Researcher: What surface does this nanobody cover on its target, 50S ribosomal protein L11 methyltransferase from Lactobacillales?

Modeller: Mostly loops, with neighbouring helix ends and a little strand. Structures and binding outcomes alike are computed, not measured.

Researcher: The target sequence, possibly a single domain, is: HPLRVSRFLTIVPKWEHYTPQQPDELVLTLDPGMAFGTDTHPTTQLMLSLLESLVRGGETMIDVGTGSGILAIAAERLGVSQILATDVDEIAVKNAQANIALNPVSHITVKA

The starting binder is: EVQLVESGGGLVQAGGSLRLSCVASGISINNYTNAWYRQPPGNERDWVATIRPRRTRYADSVKGRFTVSRDNAKNTLYLQMNSLEPEDTATYYCWDSRYGIWGQGTLVTVSS

Here is the predicted structure of the unmutated complex.
């Protein structure tokens, strides 16, 4: 199911068809099979809400322990200019890269 | 060729008002994050204001005096600056999240 994190931010599984409920709704498309539960975990939702309130536009960001890449993806969609997403786990790096490809983002660099 | 061009800067007496414009060409600023920053002489670039669809945010130092807005038909971002103080003297830059670009800046000088 799509998960509405805020008035403007929604997480959608890659296999679901979702029509935005508001103009300018930011839809983050993810593959939940690789990181099941992590992207819908309350801690992740809190971090997304904090990003929404903190991002000013034009800043740079480092996302340490990026996992699925969801915070980096959200950050670029909210206006962060460049993101370095890191994780020591090679599986997490592959997941982040796959999820980035599902979204209209181009300023995220993923490193092990 | 994607660019942002700021205008409207100049010399103004303390207590006065200016309206800055940032005209986007080669892109649409609709539904993206835009921001104003300023760089006081000899200092680093400071955040001033951010506009996203249906949301605006301001630095504490400018709240109540500055208003950011967009005119989508003119593809133009505005900063209305009222009750200007000498401390507002800076080069003002606009930012657009779609291409991750800055304008060239417009100088505002507030005399006492």
């Amino acid at each position: 199911h799509p998960l509405r994190v805020s008035r403007f931010l929604t997480i959608v599984p890659k296999w679901e068809h979702y029509t935005p409920q508001q103009p300018d709704e930011l839809v983050l498309t993810l593959d939940p099979g690789m990181a099941f539960g992590t992207d819908t975990h309350p801690t992740t939702q809190l971090m997304l809400s904090l990003l929404e309130s903190l991002v000013r536009g034009g800043e740079t960001m480092i996302d340490v322990g990026t996992g699925s890449g969801i915070l980096a993806i959200a950050a670029e969609r909210l206006g962060v200019s460049q993101i370095l997403a890191t994780d020591v786990d090679e599986i997490a790096v592959k997941n982040a890269q796959a999820n980035i490809a599902l979204n209209p983002v181009s300023h995220i660099t993923v490193k092990a | 060729e994607v660019q942002l061009v700021e205008s409207g800067g100049g010399l103004v007496q303390a207590g006065g008002s200016l309206r800055l414009s940032c005209v986007a060409s080669g892109i649409s600023i609709n539904n993206y994050t835009n921001a104003w920053y300023r760089q006081p002489p000899g200092n680093e670039r400071d955040w001033v204001a951010t506009i996203r669809p249906r949301r605006t945010r301001y630095a504490d130092s400018v709240k109540g005096r500055f208003t950011v807005s967009r005119d989508n038909a003119k593809n133009t971002l505005y900063l209305q600056m009222n009750s200007l103080e000498p401390e507002d003297t800076a080069t003002y830059y606009c930012w657009d999240s779609r291409y991750g670009i800055w304008g060239q800046g417009t100088l505002v000088t507030v005399s006492s």

Numbering runs sequentially along each chain, with no antibody scheme. Each mutant is made from the best design so far, the reference. Does changing the binder's glycine 100 to asparagine, in CDR3, give the target a stronger partner?

Modeller: No, a weaker one is predicted. Neither design is placed reliably on the target, so the comparison is uncertain and contacts cannot explain it. The start remains the reference.

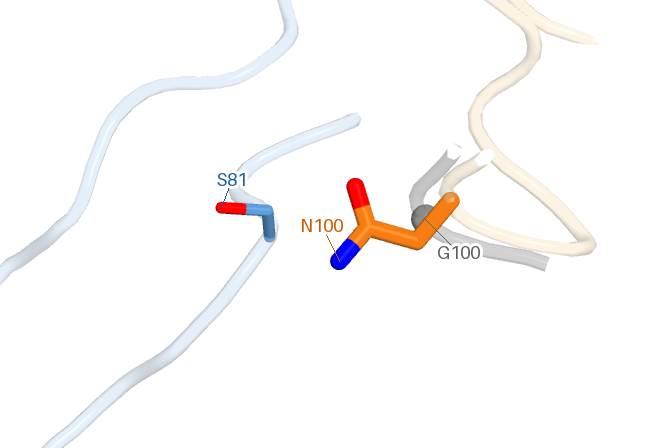
Glycine 100 to asparagine with target Ser81, showing the old side chain in gray, the new in orange and target residues in blue. Dashes in these pictures mark polar contacts in a single prediction; the text follows the consensus of the predictions, so the two can differ.

Researcher: Explain what proline 53 to arginine and arginine 54 to threonine in CDR2, with tyrosine 99 to aspartate in CDR3, do to binding.

Modeller: They impair predicted binding and are dropped. Again neither design has a dependable placement, so no cause can be assigned.

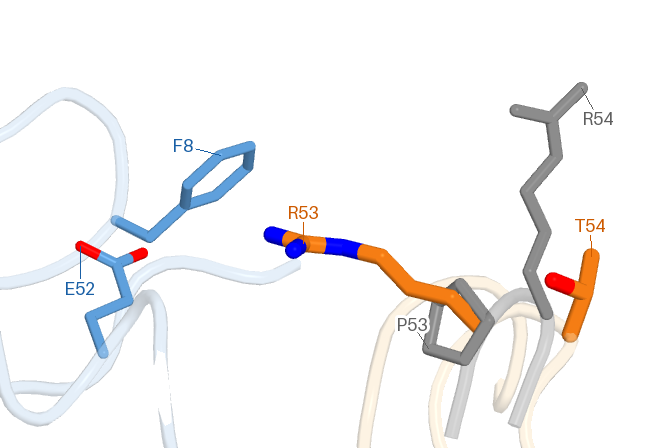
Proline 53 to arginine and arginine 54 to threonine with target Phe8 and Glu52, the old binder laid onto the new pose.

Researcher: Does asparagine 31 to glycine, in CDR1, do anything at all?

Modeller: Yes, it strengthens predicted binding, and this mutant becomes the reference. The binder now settles on the target, although Gly31 makes no consistent contact. Perhaps glycine lets the loop adopt a shape that suits its neighbours.

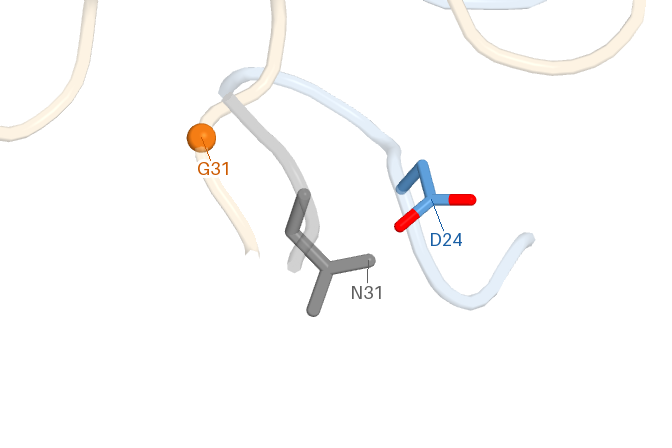
Asparagine 31 to glycine with target Asp24.

Researcher: Would threonine 33 to proline, also in CDR1, disrupt binding?

Modeller: Yes, severely in the prediction, so Thr33 stays. It hydrogen-bonds to the backbone of target Leu78, whereas the mutant finds no reliable placement. Proline has neither a hydroxyl nor a backbone NH and stiffens the loop, any of which could matter.

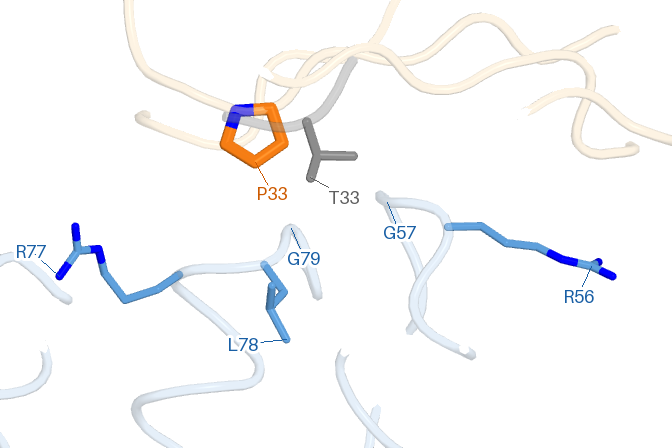
Threonine 33 to proline with target Arg56, Gly57, Arg77, Leu78 and Gly79.

Researcher: Could you check whether threonine 50 to phenylalanine in CDR2, with glycine 100 to asparagine, makes a stronger partner?

Modeller: It makes a far weaker one in the model, and neither change is kept. Binder Thr50 rests against target Arg56 and hydrogen-bonds to its backbone, while Gly100 only grazes target His107. The mutant has no clear docking position. Phenylalanine is bulky and lacks the hydroxyl, but either change could be responsible.

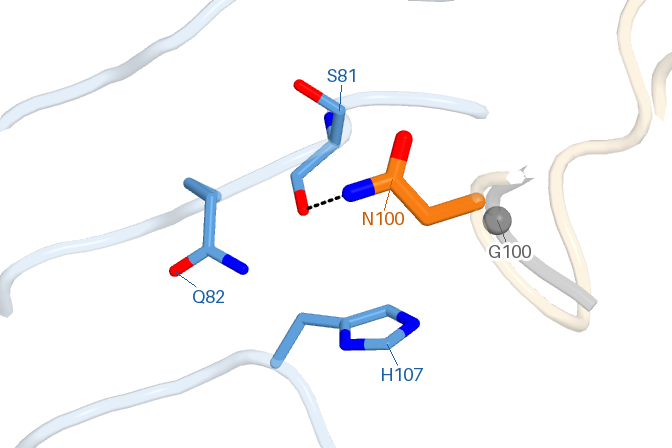
Glycine 100 to asparagine with target Ser81, Gln82 and His107.

Researcher: What do arginine 52 to glutamine and arginine 54 to threonine, both in CDR2, do?

Modeller: They enhance predicted binding, giving a new reference. Binder Arg52 hydrogen-bonds to the backbone of target Val55 and Leu78; glutamine keeps the Val55 bond. Binder Arg54 touches target Phe8 and bonds to Gln22, but sits near the like-charged Arg7. Threonine keeps only the Phe8 contact, plausibly easing repulsion, though the changes are not separated. Binder Tyr32 and Pro53 also gain contact with Phe8, and Tyr32 trades target Asp24 for a hydrogen bond to Glu52.

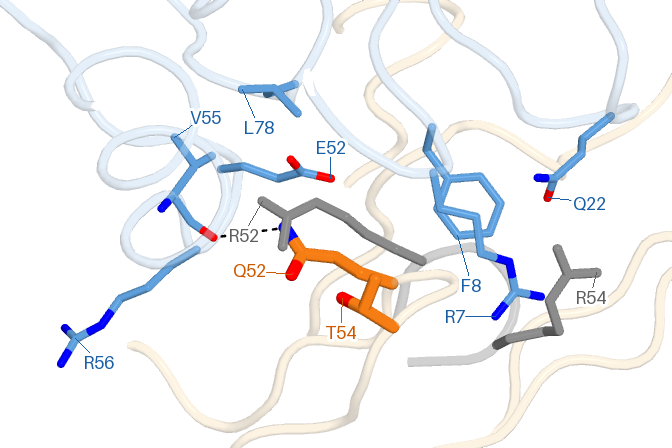
Arginine 52 to glutamine and arginine 54 to threonine with target Arg7, Phe8, Gln22, Glu52, Val55, Arg56 and Leu78.

Researcher: Does arginine 57 to lysine in CDR2, together with glycine 100 to asparagine, affect binding?

Modeller: Yes, it greatly weakens predicted binding, and the reference stands. Binder Arg57 hydrogen-bonds to the backbone of target Ser53, Leu54 and Val55. Lysine bonds to that of Glu52, Ser53 and Val55, and Asn100 meets target Ser81, where glycine has no steady partner. The binder shifts: its Thr33 and Gln52 gain contacts around target Leu78, but its Tyr32 loses Phe8, Leu26 and Glu52. Those losses may outweigh the gains.

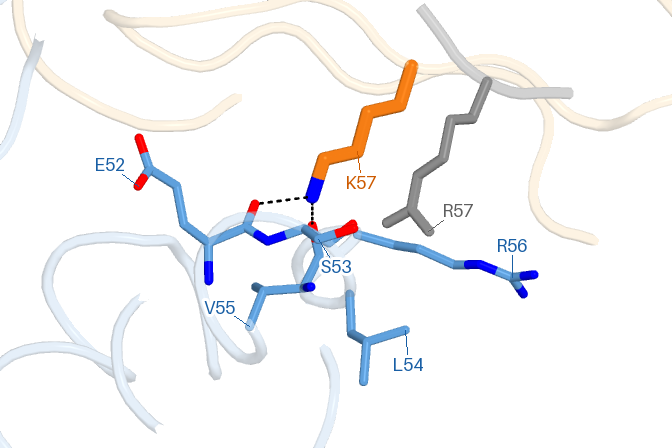
Arginine 57 to lysine with target Glu52, Ser53, Leu54, Val55 and Arg56.

Researcher: Would threonine 50 to arginine and arginine 55 to leucine in CDR2, with serine 97 to alanine in CDR3, disrupt binding?

Modeller: Yes, heavily in the model, so all are discarded. In the reference, Thr50 holds target Arg56, Arg55 bonds to the backbone of target Ser53, and Ser97 brushes target Arg77, Leu78 and Gly79. The mutant cannot be placed with confidence. An arginine facing Arg56 might be crowded and repelled, but that change is not isolated.

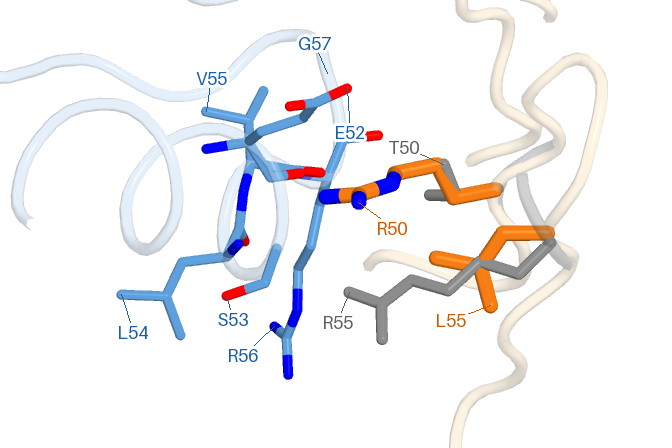
Threonine 50 to arginine and arginine 55 to leucine with target Glu52 through Gly57, the mutant laid onto the earlier pose.

Researcher: Does glycine 100 to asparagine alone make this reference a stronger partner?

Modeller: No, a far weaker one is predicted, with no dependable placement, so glycine stays. It has no steady target contact, which suggests that CDR3 needs its flexibility or small size. This change could therefore account for the losses seen with Phe50 and Lys57.

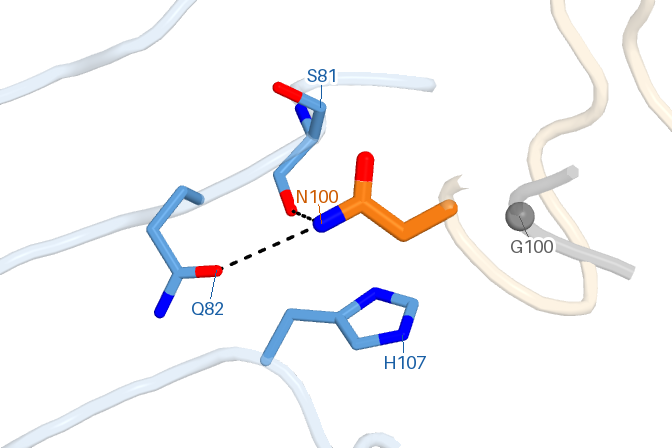
Glycine 100 to asparagine with target Ser81, Gln82 and His107.

Researcher: Explain the effect of asparagine 30 to leucine and tyrosine 32 to histidine in CDR1, with arginine 55 to isoleucine.

Modeller: They greatly enhance predicted binding, and all enter the reference. Binder Asn30 skims target Asp24, while leucine has no regular partner. His32 keeps tyrosine's contacts with target Phe8 and Leu26 but gives up Leu78 and Glu52. Position 55 leaves target Ser53 to lie against Arg7 and Phe8.

Nearby, binder Gln52 swaps its Val55 bond for contact with Phe8, Thr54 leaves Phe8 to hydrogen-bond with Arg7, and Arg57 loses its Leu54 bond. Nonpolar cover around Phe8 may explain the gain, though no single change can be credited.

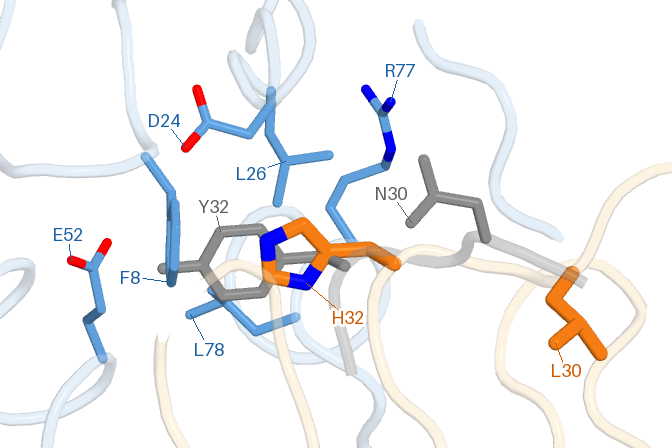
Tyrosine 32 to histidine and asparagine 30 to leucine with target Phe8, Asp24, Leu26, Glu52, Arg77 and Leu78.

Researcher: Do threonine 50 to glutamate, glutamine 52 to isoleucine and, in CDR3, tryptophan 95 to glutamine do anything?

Modeller: Yes, they sharply weaken predicted binding and are rejected. The mutant no longer docks convincingly. In the reference, Thr50 holds target Arg56, Gln52 touches Phe8, and Trp95 lies over Gly57, Gly58 and Ser81 while bonding to the Gly79 backbone. Glycines leave backbone exposed to a flat ring, so losing tryptophan is a plausible cause, though not a separated one.

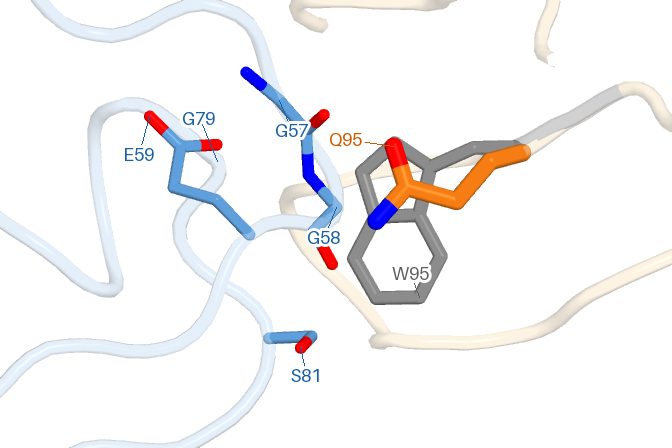
Tryptophan 95 to glutamine with target Gly57, Gly58, Glu59, Gly79 and Ser81, the mutant laid onto the earlier pose.

Researcher: Would proline 53 to isoleucine with arginine 57 to asparagine disrupt binding?

Modeller: Yes, a large loss is predicted, with no reliable placement, and the reference holds. Binder Pro53 sits against target Phe8 and Asp24, and Arg57 bonds to the backbone of target Ser53 and Val55. Asparagine may be too short to reach, or the loop may need proline's rigidity.

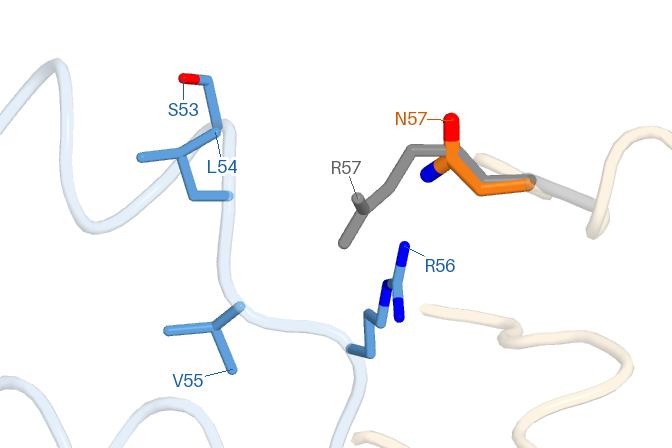
Arginine 57 to asparagine with target Ser53, Leu54, Val55 and Arg56, the mutant laid onto the earlier pose.

Researcher: Do threonine 33 to arginine, isoleucine 55 to proline and arginine 57 to tyrosine give a stronger partner?

Modeller: No, a much weaker one in the prediction, so none is kept. The mutant finds no settled position. These changes replace the residues that bond to the backbone of target Leu78, Ser53 and Val55 and one that covers Arg7 and Phe8, so the blame cannot be divided.

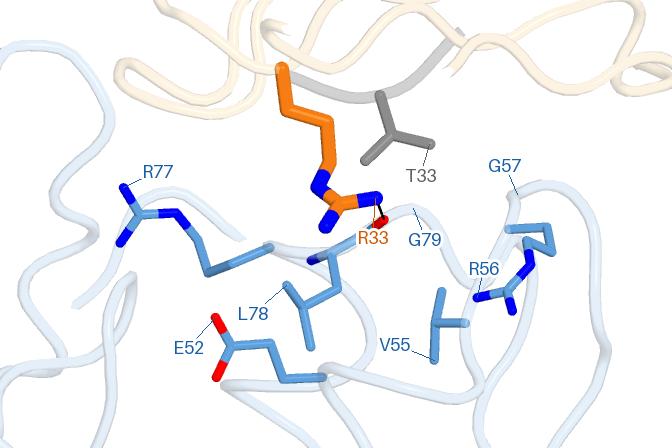
Threonine 33 to arginine with target Glu52, Val55, Arg56, Gly57, Arg77, Leu78 and Gly79.

Researcher: What does isoleucine 55 to leucine do?

Modeller: It impairs predicted binding, so isoleucine stays. Leucine keeps no steady hold on target Arg7 or Phe8. Binder Gln52 also loses Phe8, Pro53 loses Asp24, and Thr54 loses its Arg7 bond. Some contacts form, including binder Thr54 with Phe8 and Arg57 with the Leu54 backbone, but apparently do not compensate. The two side chains are isomers, so isoleucine's branching near the backbone probably fits better.

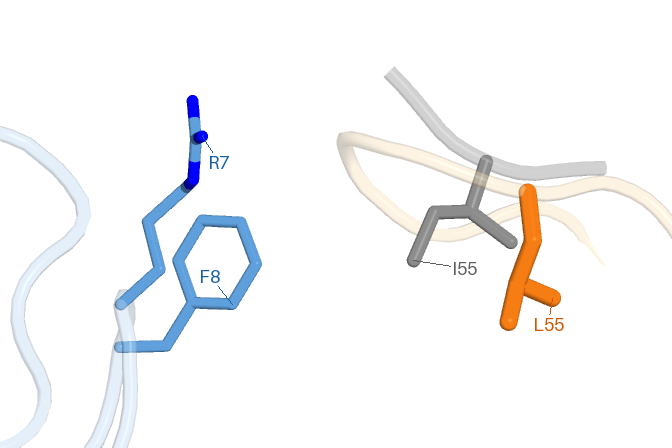
Isoleucine 55 to leucine with target Arg7 and Phe8.

Researcher: Does arginine 57 to leucine matter at all?

Modeller: Yes, it weakens predicted binding drastically, and arginine stays. The mutant has no trustworthy placement. Leucine's side chain cannot hydrogen-bond to the backbone of target Ser53 and Val55, which suggests those bonds anchor the binder.

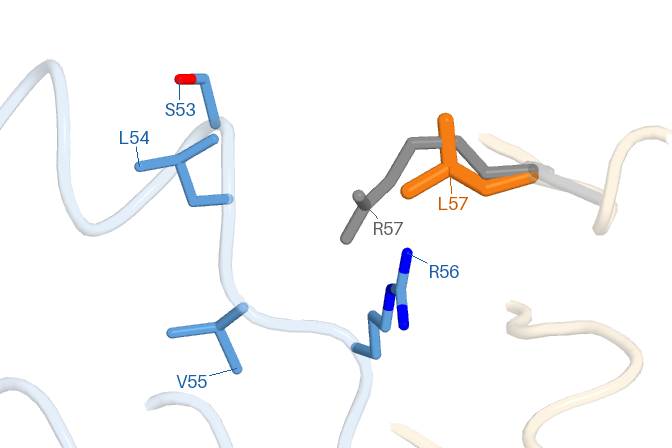
Arginine 57 to leucine with target Ser53, Leu54, Val55 and Arg56, the mutant laid onto the earlier pose.

Researcher: Would histidine 32 to leucine with tyrosine 99 to asparagine disrupt binding?

Modeller: No, predicted binding looks about the same, and the reference is retained. Binder Leu32 keeps histidine's contacts with target Phe8 and Leu26 and adds Asp24. Tyr99 only grazes target His107, and asparagine has no steady partner. Position 32 seems not to need a ring.

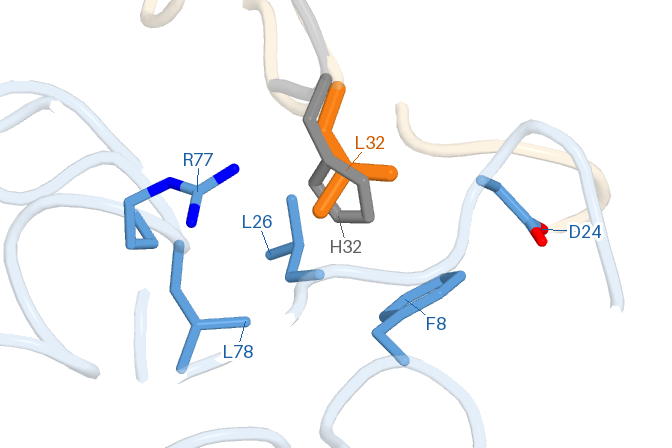
Histidine 32 to leucine with target Phe8, Asp24, Leu26, Arg77 and Leu78.

Researcher: Which design is best overall?

Modeller: The one carrying Leu30, Gly31, His32, Gln52, Thr54 and Ile55, with a confidently modelled interface and far better predicted binding than the start: EVQLVESGGGLVQAGGSLRLSCVASGISILGHTNAWYRQPPGNERDWVATIQPTITRYADSVKGRFTVSRDNAKNTLYLQMNSLEPEDTATYYCWDSRYGIWGQGTLVTVSS

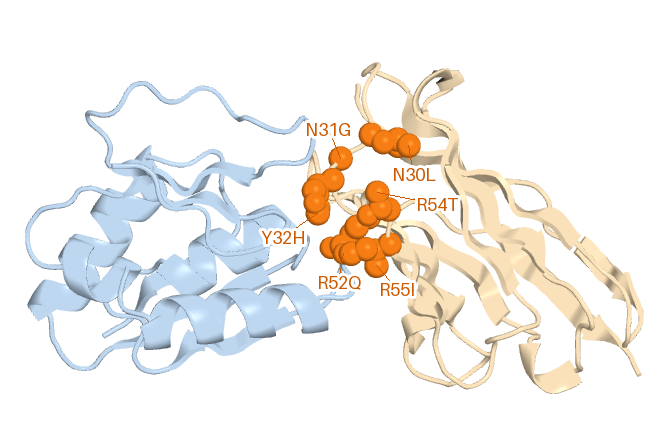
The final complex, with the target pale blue, the binder pale orange and side chains that differ from the start as orange spheres.

Researcher: What does this target want from a binder?

Modeller: The predictions favor close cover of target Phe8 by binder His32, Gln52, Pro53 and Ile55, with isoleucine preferred to leucine at 55 and neutral Thr54 beside target Arg7.

They also favor hydrogen bonds to the target's backbone: from the binder's small, polar Thr33 and Thr50, its long Arg57, and its aromatic Tyr37 and Trp95. Those rings and framework Trp47 and Trp102 cover target Arg56, Gly57 and Gly58. Glycine is preferred at binder positions 31 and 100, probably for loop shape.

The clearest things to avoid are proline at 33, leucine at 57 and asparagine at 100. Replacing Thr50 or Trp95 also looks risky, though those changes appear only in combinations.